# A nanobody against a Bacteroidota polyketide cyclase family protein

The target is a polyketide cyclase/dehydrase/lipid transport protein from Bacteroidota. Its binding site combines a largely helical, hydrophobic surface with neighboring strands and loops that carry basic side chains.

Target sequence: MKFTCAIDINAPINYVSELFKNPEYLKYHQDGFISKEHLSGTVGSKAAKSKLTYKRLELIETIITNNLPDEFMALYEHKHTTNTMKVNFEALSDTKTKYISEIEYTAFNGFLINVLVKLFPSMFKKQVYKWMQNFKTFCESKYSEQH

Starting nanobody (126 residues): QVQLVESGGGLVQAGGSLRLSCAASGRTFSKYAMGWFRQAPGKEREIVGAISPSGDSTYYADSVRGRVTISRDYAQNTVYLQMNSLKPEDTAVYYCAAFYIGERNFWEVDEVIIYWGQGTQVTVSS

Co-folded model of the target and the binder:
């Protein structure tokens, strides 16, 4: 299952990219975020692994590409799902950024999750879009406070 | 809470047809996804198929695909399993199930409570 989400952010591309890179800001735009723990590799580089912990969710992130603002790509592993996320930022103007996320789910583990995928196909895209909107709101709010 | 009562089981010859019914209690029937499961002797309980709360989406296990149809009647609070071209390997206790996904995310799937009926026996003779 593969899909793309895109939104516009009213902030400069380098500002948006720096907010995306910094794990200290995850708690402000990712619901239930608790911590990001480095596990192996060089922080921020290809093959780096991190454990992301949320109130009801735990993920292992493996970085595939980190060339932000142009491209970030990582593998995310969860008990029930495996997916890739590819993020691209594009400057629309000096103060406006296009945020593009391409998601591919490659595995679903468990009988109920496989039923849910068939019965509720929009559930995954809606969740990604919600988190992208939260990041947009955070970026725009923080940018307007500083400028 | 929901209570589920299955009916329509029995003995049928191979190649025959049978319609199972599941009566659900309560005015919240339309909020539940509904499913049919089966358990043959000495085997794990397995899904047969499921239908979304709205009825717009269905799922069928590969073992029964093309031979079964799930439908639901919101006026009667009932879900049906129409089974055709029955085989001896379809012999099992068939269970109706209800589950409420609501506004949960996929990672919360282990927190979904499944409400089960008591089951109805289907026996397919050769």
């Amino acid at each position: 299952m593969k899909f793309t989400c895109a939104i516009d952010i009213n902030a400069p591309i380098n500002y948006v990219s720096e907010l995306f890179k910094n794990p200290e800001y995850l708690k402000y735009h990712q619901d239930g975020f608790i911590s990001k723990e480095h596990l192996s590799g060089t922080v921020g580089s290809k093959a780096a692994k991190s454990k992301l912990t949320y109130k009801r969710l735990e993920l292992i992130e493996t970085i595939i590409t980190n060339n932000l603002p142009d491209e970030f790509m990582a593998l995310y592993e969860h008990k029930h799902t495996t997916n890739t996320m590819k993020v691209n930022f594009e400057a629309l103007s000096d103060t406006k950024t296009k945020y593009i996320s391409e998601i591919e789910y490659t595995a679903f583990n468990g009988f109920l999750i496989n039923v849910l995928v068939k019965l509720f196909p929009s559930m995954f895209k809606k969740q990604v879009y919600k988190w992208m909107q939260n990041f947009k709101t955070f970026c725009e709010s923080k940018y307007s406070e500083q400028h | 809470q929901v209570q589920l009562v299955e009916s329509g089981g029995g003995l049928v010859q191979a190649g025959g047809s049978l319609r199972l019914s599941c009566a659900a209690s309560g005015r919240t029937f339309s909020k539940y996804a509904m499913g049919w499961f089966r358990q043959a002797p000495g085997k794990e309980r397995e899904i047969v198929g499921a239908i979304s709360p709205s009825g717009d989406s269905t799922y069928y296990a590969d073992s029964v695909r093309g031979r079964v149809t799930i439908s639901r009647d919101y006026a009667q609070n009932t879900v049906y399993l129409q089974m055709n071209s029955l085989k001896p390997e379809d012999t099992a206790v068939y269970y109706c199930a209800a589950f409420y996904i609501g506004e949960r995310n996929f990672w919360e799937v282990d927190e979904v409570i499944i409400y089960w009926g008591q089951g109805t026996q289907v026996t397919v003779s050769s």

Structures and outcomes here are computed, not measured, with each mutation's effect inferred from how a structure predictor rates the interface. Numbering runs sequentially along each chain instead of following an antibody scheme. Each mutant is made from, and compared with, the best design so far, called the baseline. Mutations are always in the binder.

## CDR2, CDR3 and the helical surface

Tyr100 to Arg, in CDR3, is predicted to diminish binding sharply. The tyrosine has no stable target contact and the mutant cannot be placed reliably, so contacts do not explain the loss.

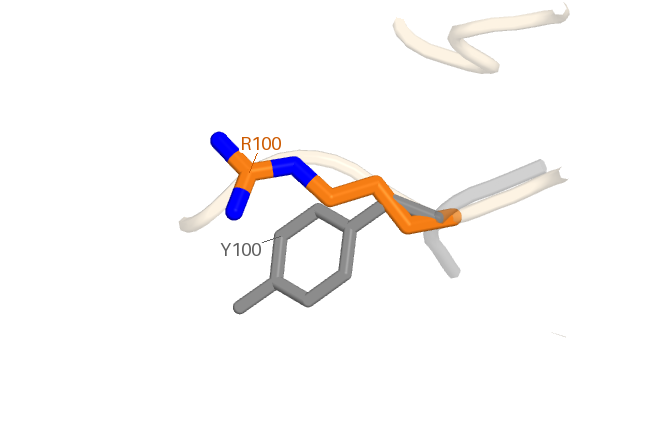
Tyr100 to Arg on the earlier pose, with the old side chain gray and the new orange; target residues, otherwise blue, are too distant to appear. In every panel, a dashed line is a polar contact in that particular model; the description keeps to bonds found in a majority of the models.

In CDR2, Ser57 to Glu with Tyr59 to Leu greatly diminishes predicted binding. Ser57 normally rests against target Leu119, and Tyr59 against target Val115 and Lys118. The mutant has no reliable pose; either a charge beside leucine or the missing aromatic ring could be responsible.

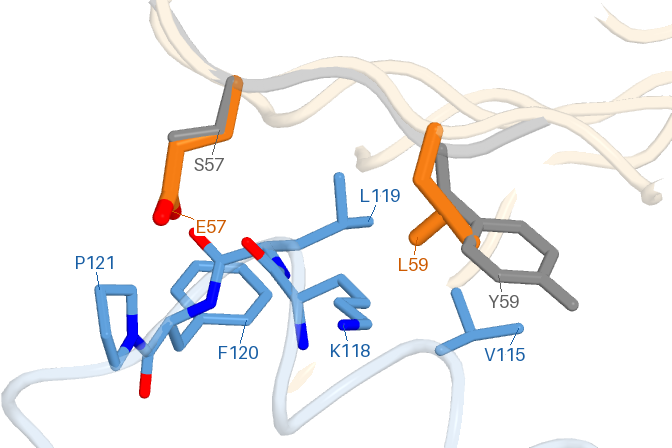
Ser57 to Glu and Tyr59 to Leu on the earlier pose, near target Val115, Lys118 and Leu119.

Pairing Pro53 to Met in CDR2 with Asp110 to Leu in CDR3 is predicted to diminish binding severely. In the baseline, Pro53 meets target Phe120, while Asp110 forms a salt bridge with target Lys79 and a hydrogen bond to target His80. Leucine's side chain can do neither, although the mutant's uncertain placement and paired changes leave the cause open.

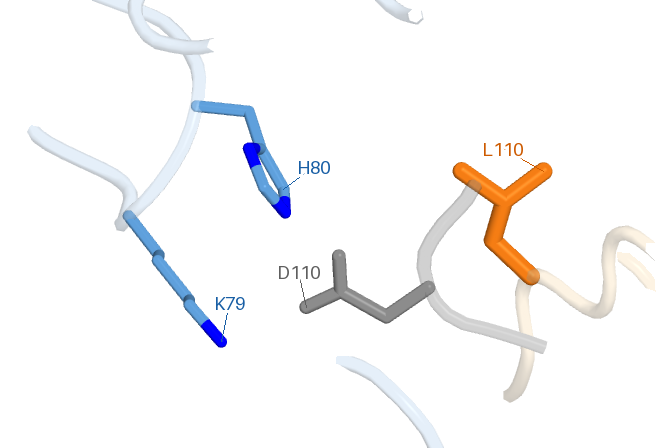
Asp110 to Leu on the earlier pose, beside target Lys79 and His80.

## CDR3 between the strands and helices

Glu103 to Asp with Phe106 to Trp is predicted to boost binding greatly, and this mutant becomes the baseline. Neither acid at 103 contacts the target steadily. Trp106 keeps phenylalanine's contacts with target Thr81, Ile113 and Phe124, and takes over target His78 from binder Trp107. The larger ring plausibly fills this pocket better, though the pair cannot separate the two effects.

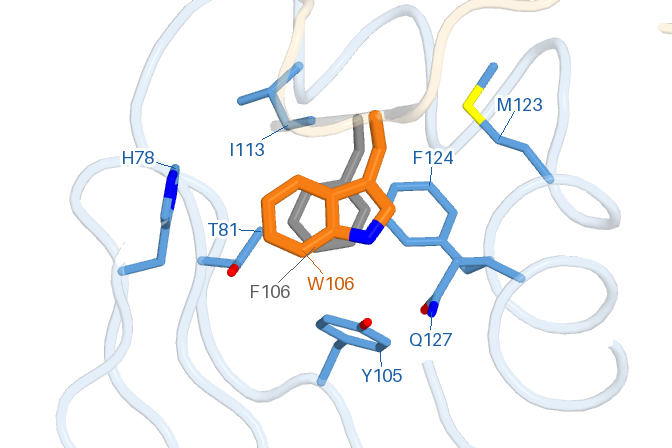
Phe106 to Trp among target His78, Thr81, Ile113 and Phe124.

Thr28 to Asn in CDR1, with Ile101 to Val and Val112 to Leu in CDR3, boosts predicted binding, and all three are carried forward. Position 28 has no lasting contact either way. Val101 keeps target Phe120 but releases target Leu116, while the longer side chain at binder 112 moves from target Leu112 to Leu116. Binder Phe99 and Ile114 lose target Val115 and Phe111, respectively. The gain may reflect better hydrophobic fit, but no single mutation can be credited.

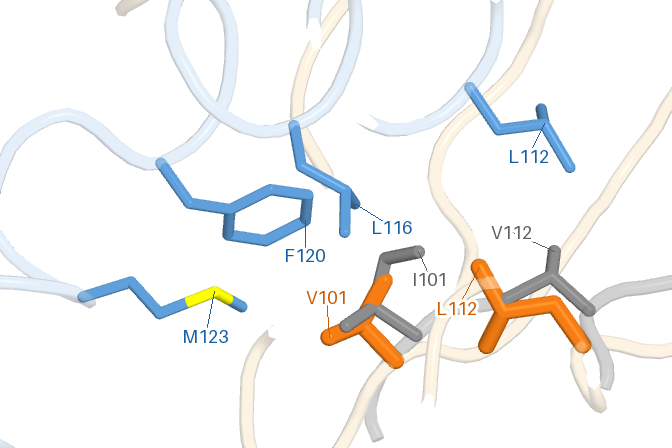
Ile101 to Val and Val112 to Leu, with target Leu112, Leu116, Phe120 and Met123.

A steep fall in binding is predicted for Trp106 to Lys. Tryptophan sits among target His78, Thr81, Ile113 and Phe124, whereas the lysine mutant finds no dependable pose. Burying a charge in this largely nonpolar pocket is probably costly.

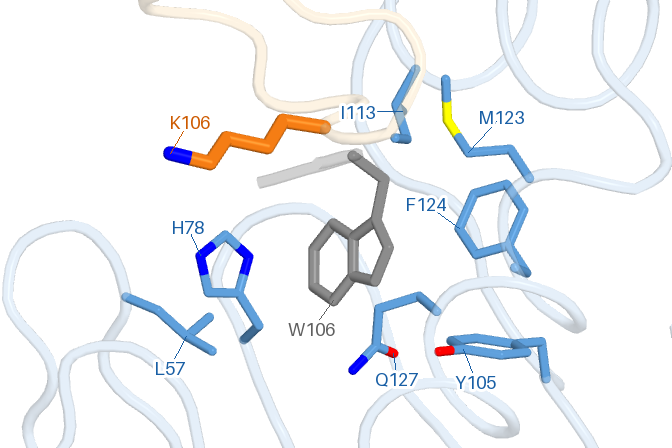
Trp106 to Lys on the earlier pose, near target His78, Ile113 and Phe124.

Trp106 to Gln is predicted to diminish binding strongly. Glutamine hydrogen-bonds to target Tyr105 and touches target Phe124 and Gln127, but gives up His78, Thr81 and Ile113. Binder Trp107 also leaves target Arg56. The hydrogen bond apparently cannot replace the ring's broad packing.

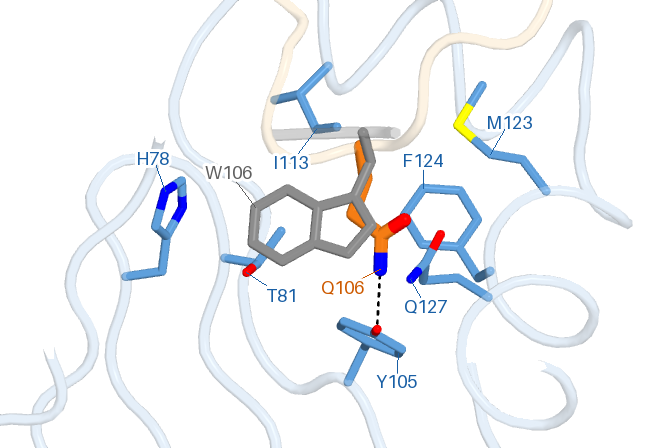
Trp106 to Gln, with target Tyr105, Phe124 and Gln127.

## CDR2 around target Leu119

Ser52 to Ala leaves predicted binding about the same, and the baseline keeps serine. Both small side chains lie against target Leu119, suggesting that the hydroxyl matters little. Binder Ala33 loses target Phe120 without evident cost.

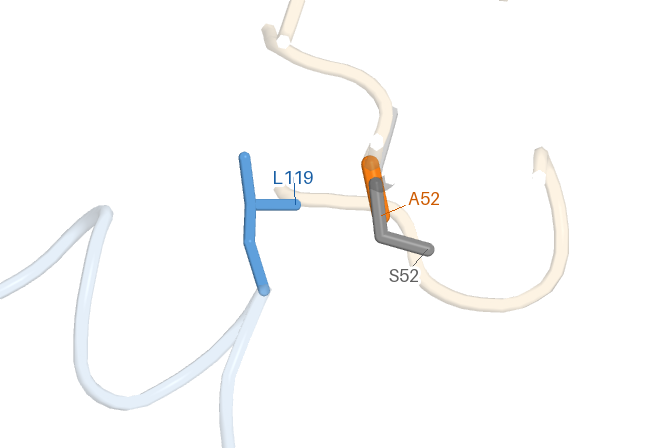
Ser52 to Ala beside target Leu119.

Thr58 to Ile makes little predicted difference to binding and is not retained. Threonine only grazes target Lys118 and Leu119, and isoleucine only Leu119, so the added hydrophobic surface probably goes unused.

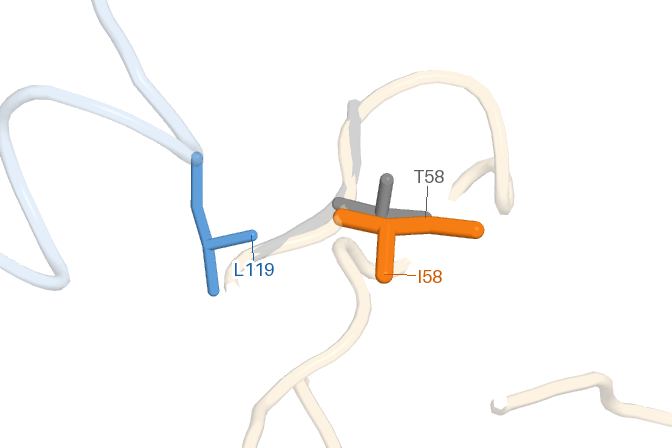
Thr58 to Ile near target Leu119.

Ile51 to Gln and Tyr59 to Arg, together with Leu112 to Ser in CDR3, are predicted to diminish binding drastically. The pose shifts, and position 59 trades target Val115 and Lys118 for Leu119 and Phe120. Position 51 loses its faint contact with target Leu119, and Ser112 lets go of target Leu116. Binder Ser57, Val109 and Asp110 part from target Leu119, His80 and Lys79, respectively. The disruption spans both loops and cannot be assigned to one mutation.

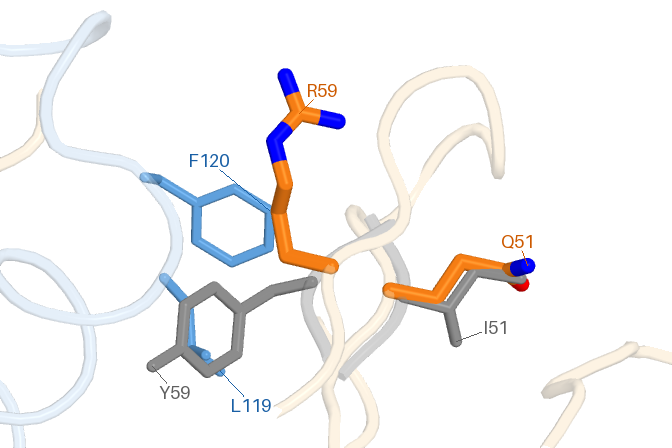
Tyr59 to Arg and Ile51 to Gln near target Leu119 and Phe120, with the old binder laid onto the new pose.

## CDR3, its flanks and the basic rim

Ile114 to Asp is predicted to boost binding and joins the baseline. Isoleucine only brushes target Leu112, and aspartate makes no stable contact, so the benefit seems indirect. Binder framework residue Phe37 gains target Leu112, binder Tyr59 gains target Asn114, and binder Thr58 forms a backbone hydrogen bond with target Lys118, while binder Ala50 leaves target Leu119.

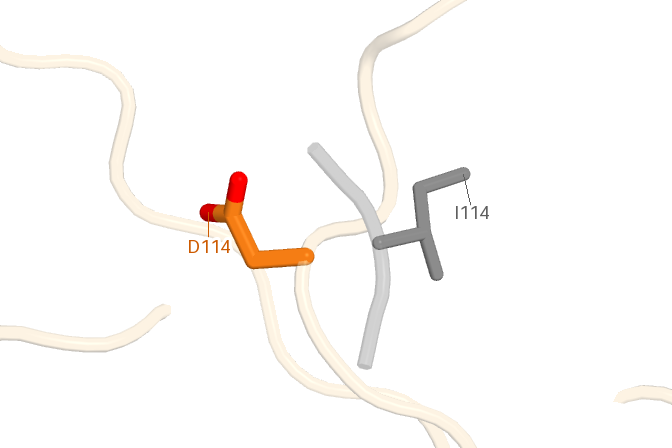
Ile114 to Asp, with the old binder laid onto the new pose and no target residue near enough to draw.

With Arg104 to Tyr and Asp110 to Val, predicted binding diminishes. Either residue at 104 merely skims target Met123. Val110 lies against target His80, Ile113 and Leu116, while the Lys79 salt bridge and His80 hydrogen bond pass to binder Glu111. Binder Phe99 gains target Leu112, but binder Phe37, Ile47 and Thr58 lose their holds on target Leu112, Val115 and Lys118. The rearrangement appears to compensate only partly.

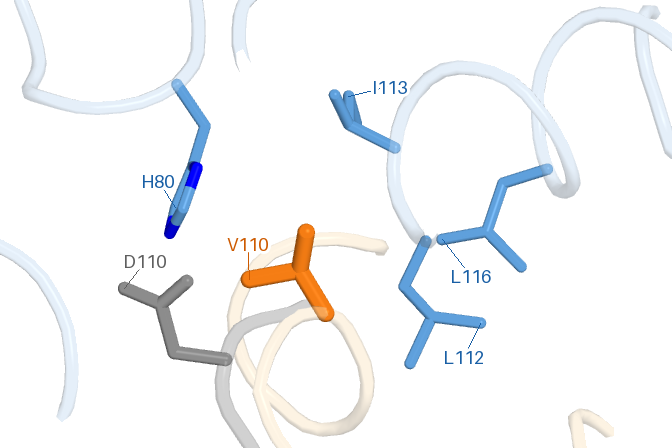
Asp110 to Val near target His80, Ile113 and Leu116, with the old binder laid onto the new pose.

Combining Ala50 to Trp in CDR2 with Trp106 to Gln and Leu112 to Val is predicted to diminish binding heavily. In the baseline, Ala50 lightly touches target Val115 and Leu119, Trp106 fills its pocket, and binder Leu112 meets target Leu112 and Leu116. The mutant cannot be positioned with confidence. Gln106 was already damaging alone, so the other mutations' effects remain unclear.

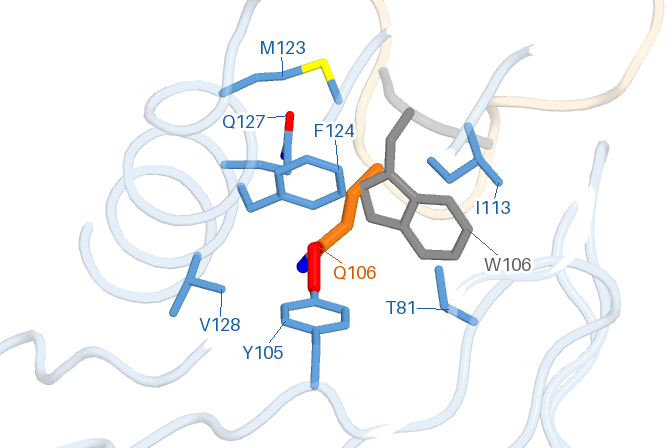
Trp106 to Gln among target Thr81, Tyr105, Ile113 and Phe124.

Trp106 to Phe diminishes predicted binding. Phenylalanine retains target Thr81, Ile113 and Phe124 but misses Leu57, His78 and Met123, and a new salt bridge between binder Asp103 and target Lys126 does not make up the difference. This reversion isolates position 106 and supports the inference that the larger ring fits better.

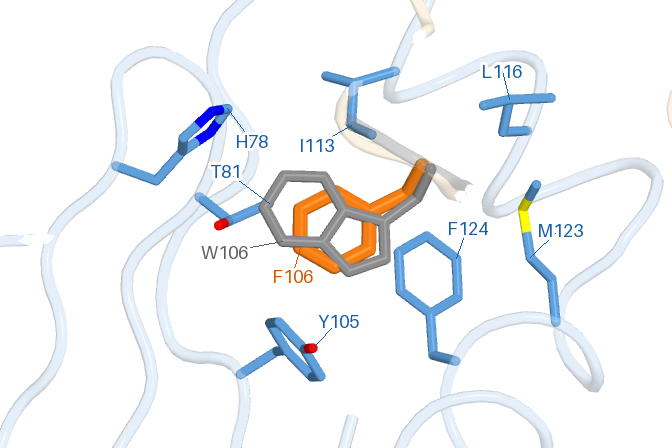
Trp106 to Phe, with target His78, Thr81, Ile113, Met123 and Phe124.

For Trp107 to Val with Asp110 to Thr, the prediction is much weaker binding. Val107 keeps target Arg56 and Leu57 but not Gln127 or Trp131. Thr110 exchanges the polar bonds to target Lys79 and His80 for packing against target Leu112 and Ile113. Other contacts reshuffle, with binder Phe99 and Val109 leaving target Phe120 and His80. Lost aromatic area and lost charge may both contribute.

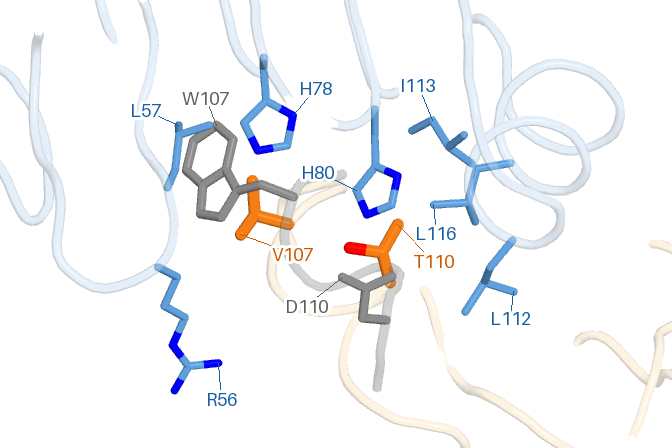
Trp107 to Val and Asp110 to Thr, with target Arg56, Leu57, His80, Leu112 and Ile113.

Arg104 to His, Glu111 to Pro and Leu112 to Ile together are predicted to diminish binding sharply. Beforehand, Arg104 grazes target Met123, Glu111 forms a salt bridge with target Arg56, and binder Leu112 contacts target Leu112 and Leu116. Proline removes the charge and may distort the loop, but with three changes and no reliable pose, this explanation is tentative.

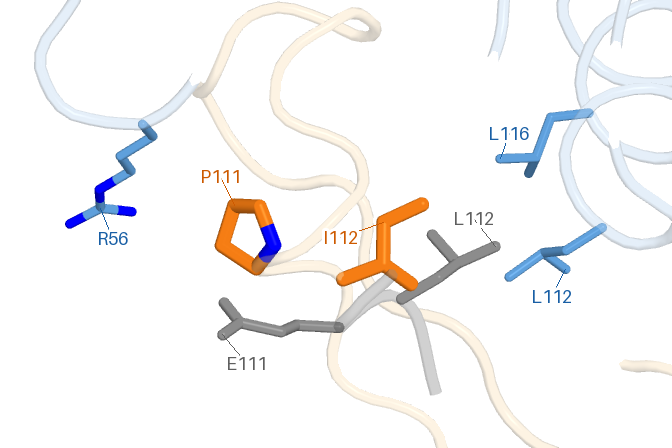
Leu112 to Ile and Glu111 to Pro, with target Arg56, Leu112 and Leu116.

## The whole interface

The best design carries Thr28 to Asn, Ile101 to Val, Glu103 to Asp, Phe106 to Trp, Val112 to Leu and Ile114 to Asp. Its interface is modelled confidently, and it is predicted to bind far better than the starting nanobody.

Final sequence: QVQLVESGGGLVQAGGSLRLSCAASGRNFSKYAMGWFRQAPGKEREIVGAISPSGDSTYYADSVRGRVTISRDYAQNTVYLQMNSLKPEDTAVYYCAAFYVGDRNWWEVDELIDYWGQGTQVTVSS

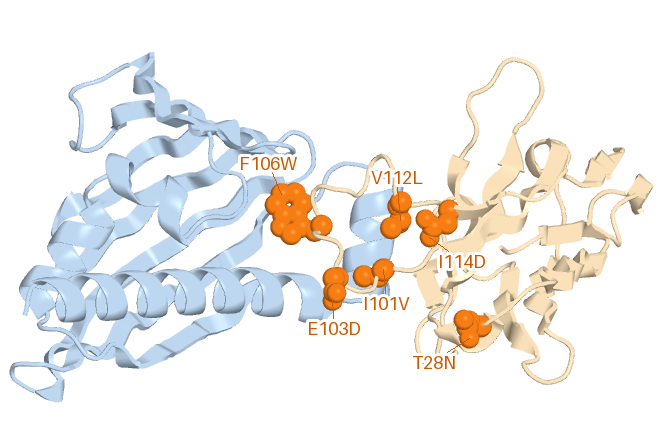
The final complex, with the target pale blue, the binder pale orange and the mutated side chains as orange spheres.

The predictions favor a large aromatic at binder 106, in the pocket around target His78, Ile113 and Phe124. Tryptophan does better than phenylalanine, while lysine and glutamine should be avoided. Away from steady target contact, they prefer aspartate to isoleucine at binder 114 and tyrosine to arginine at 100.

Evidence from combined mutations is less specific. It favors keeping binder Trp107, acids at 110 and 111 facing target Lys79 and Arg56, aliphatic side chains at binder 101 and 112 against the hydrophobic surface, and binder Tyr59 along the helix. Binder positions 52 and 58 tolerate the changes tried, but the predictions discourage giving up the interface's aromatic packing or acidic pairings.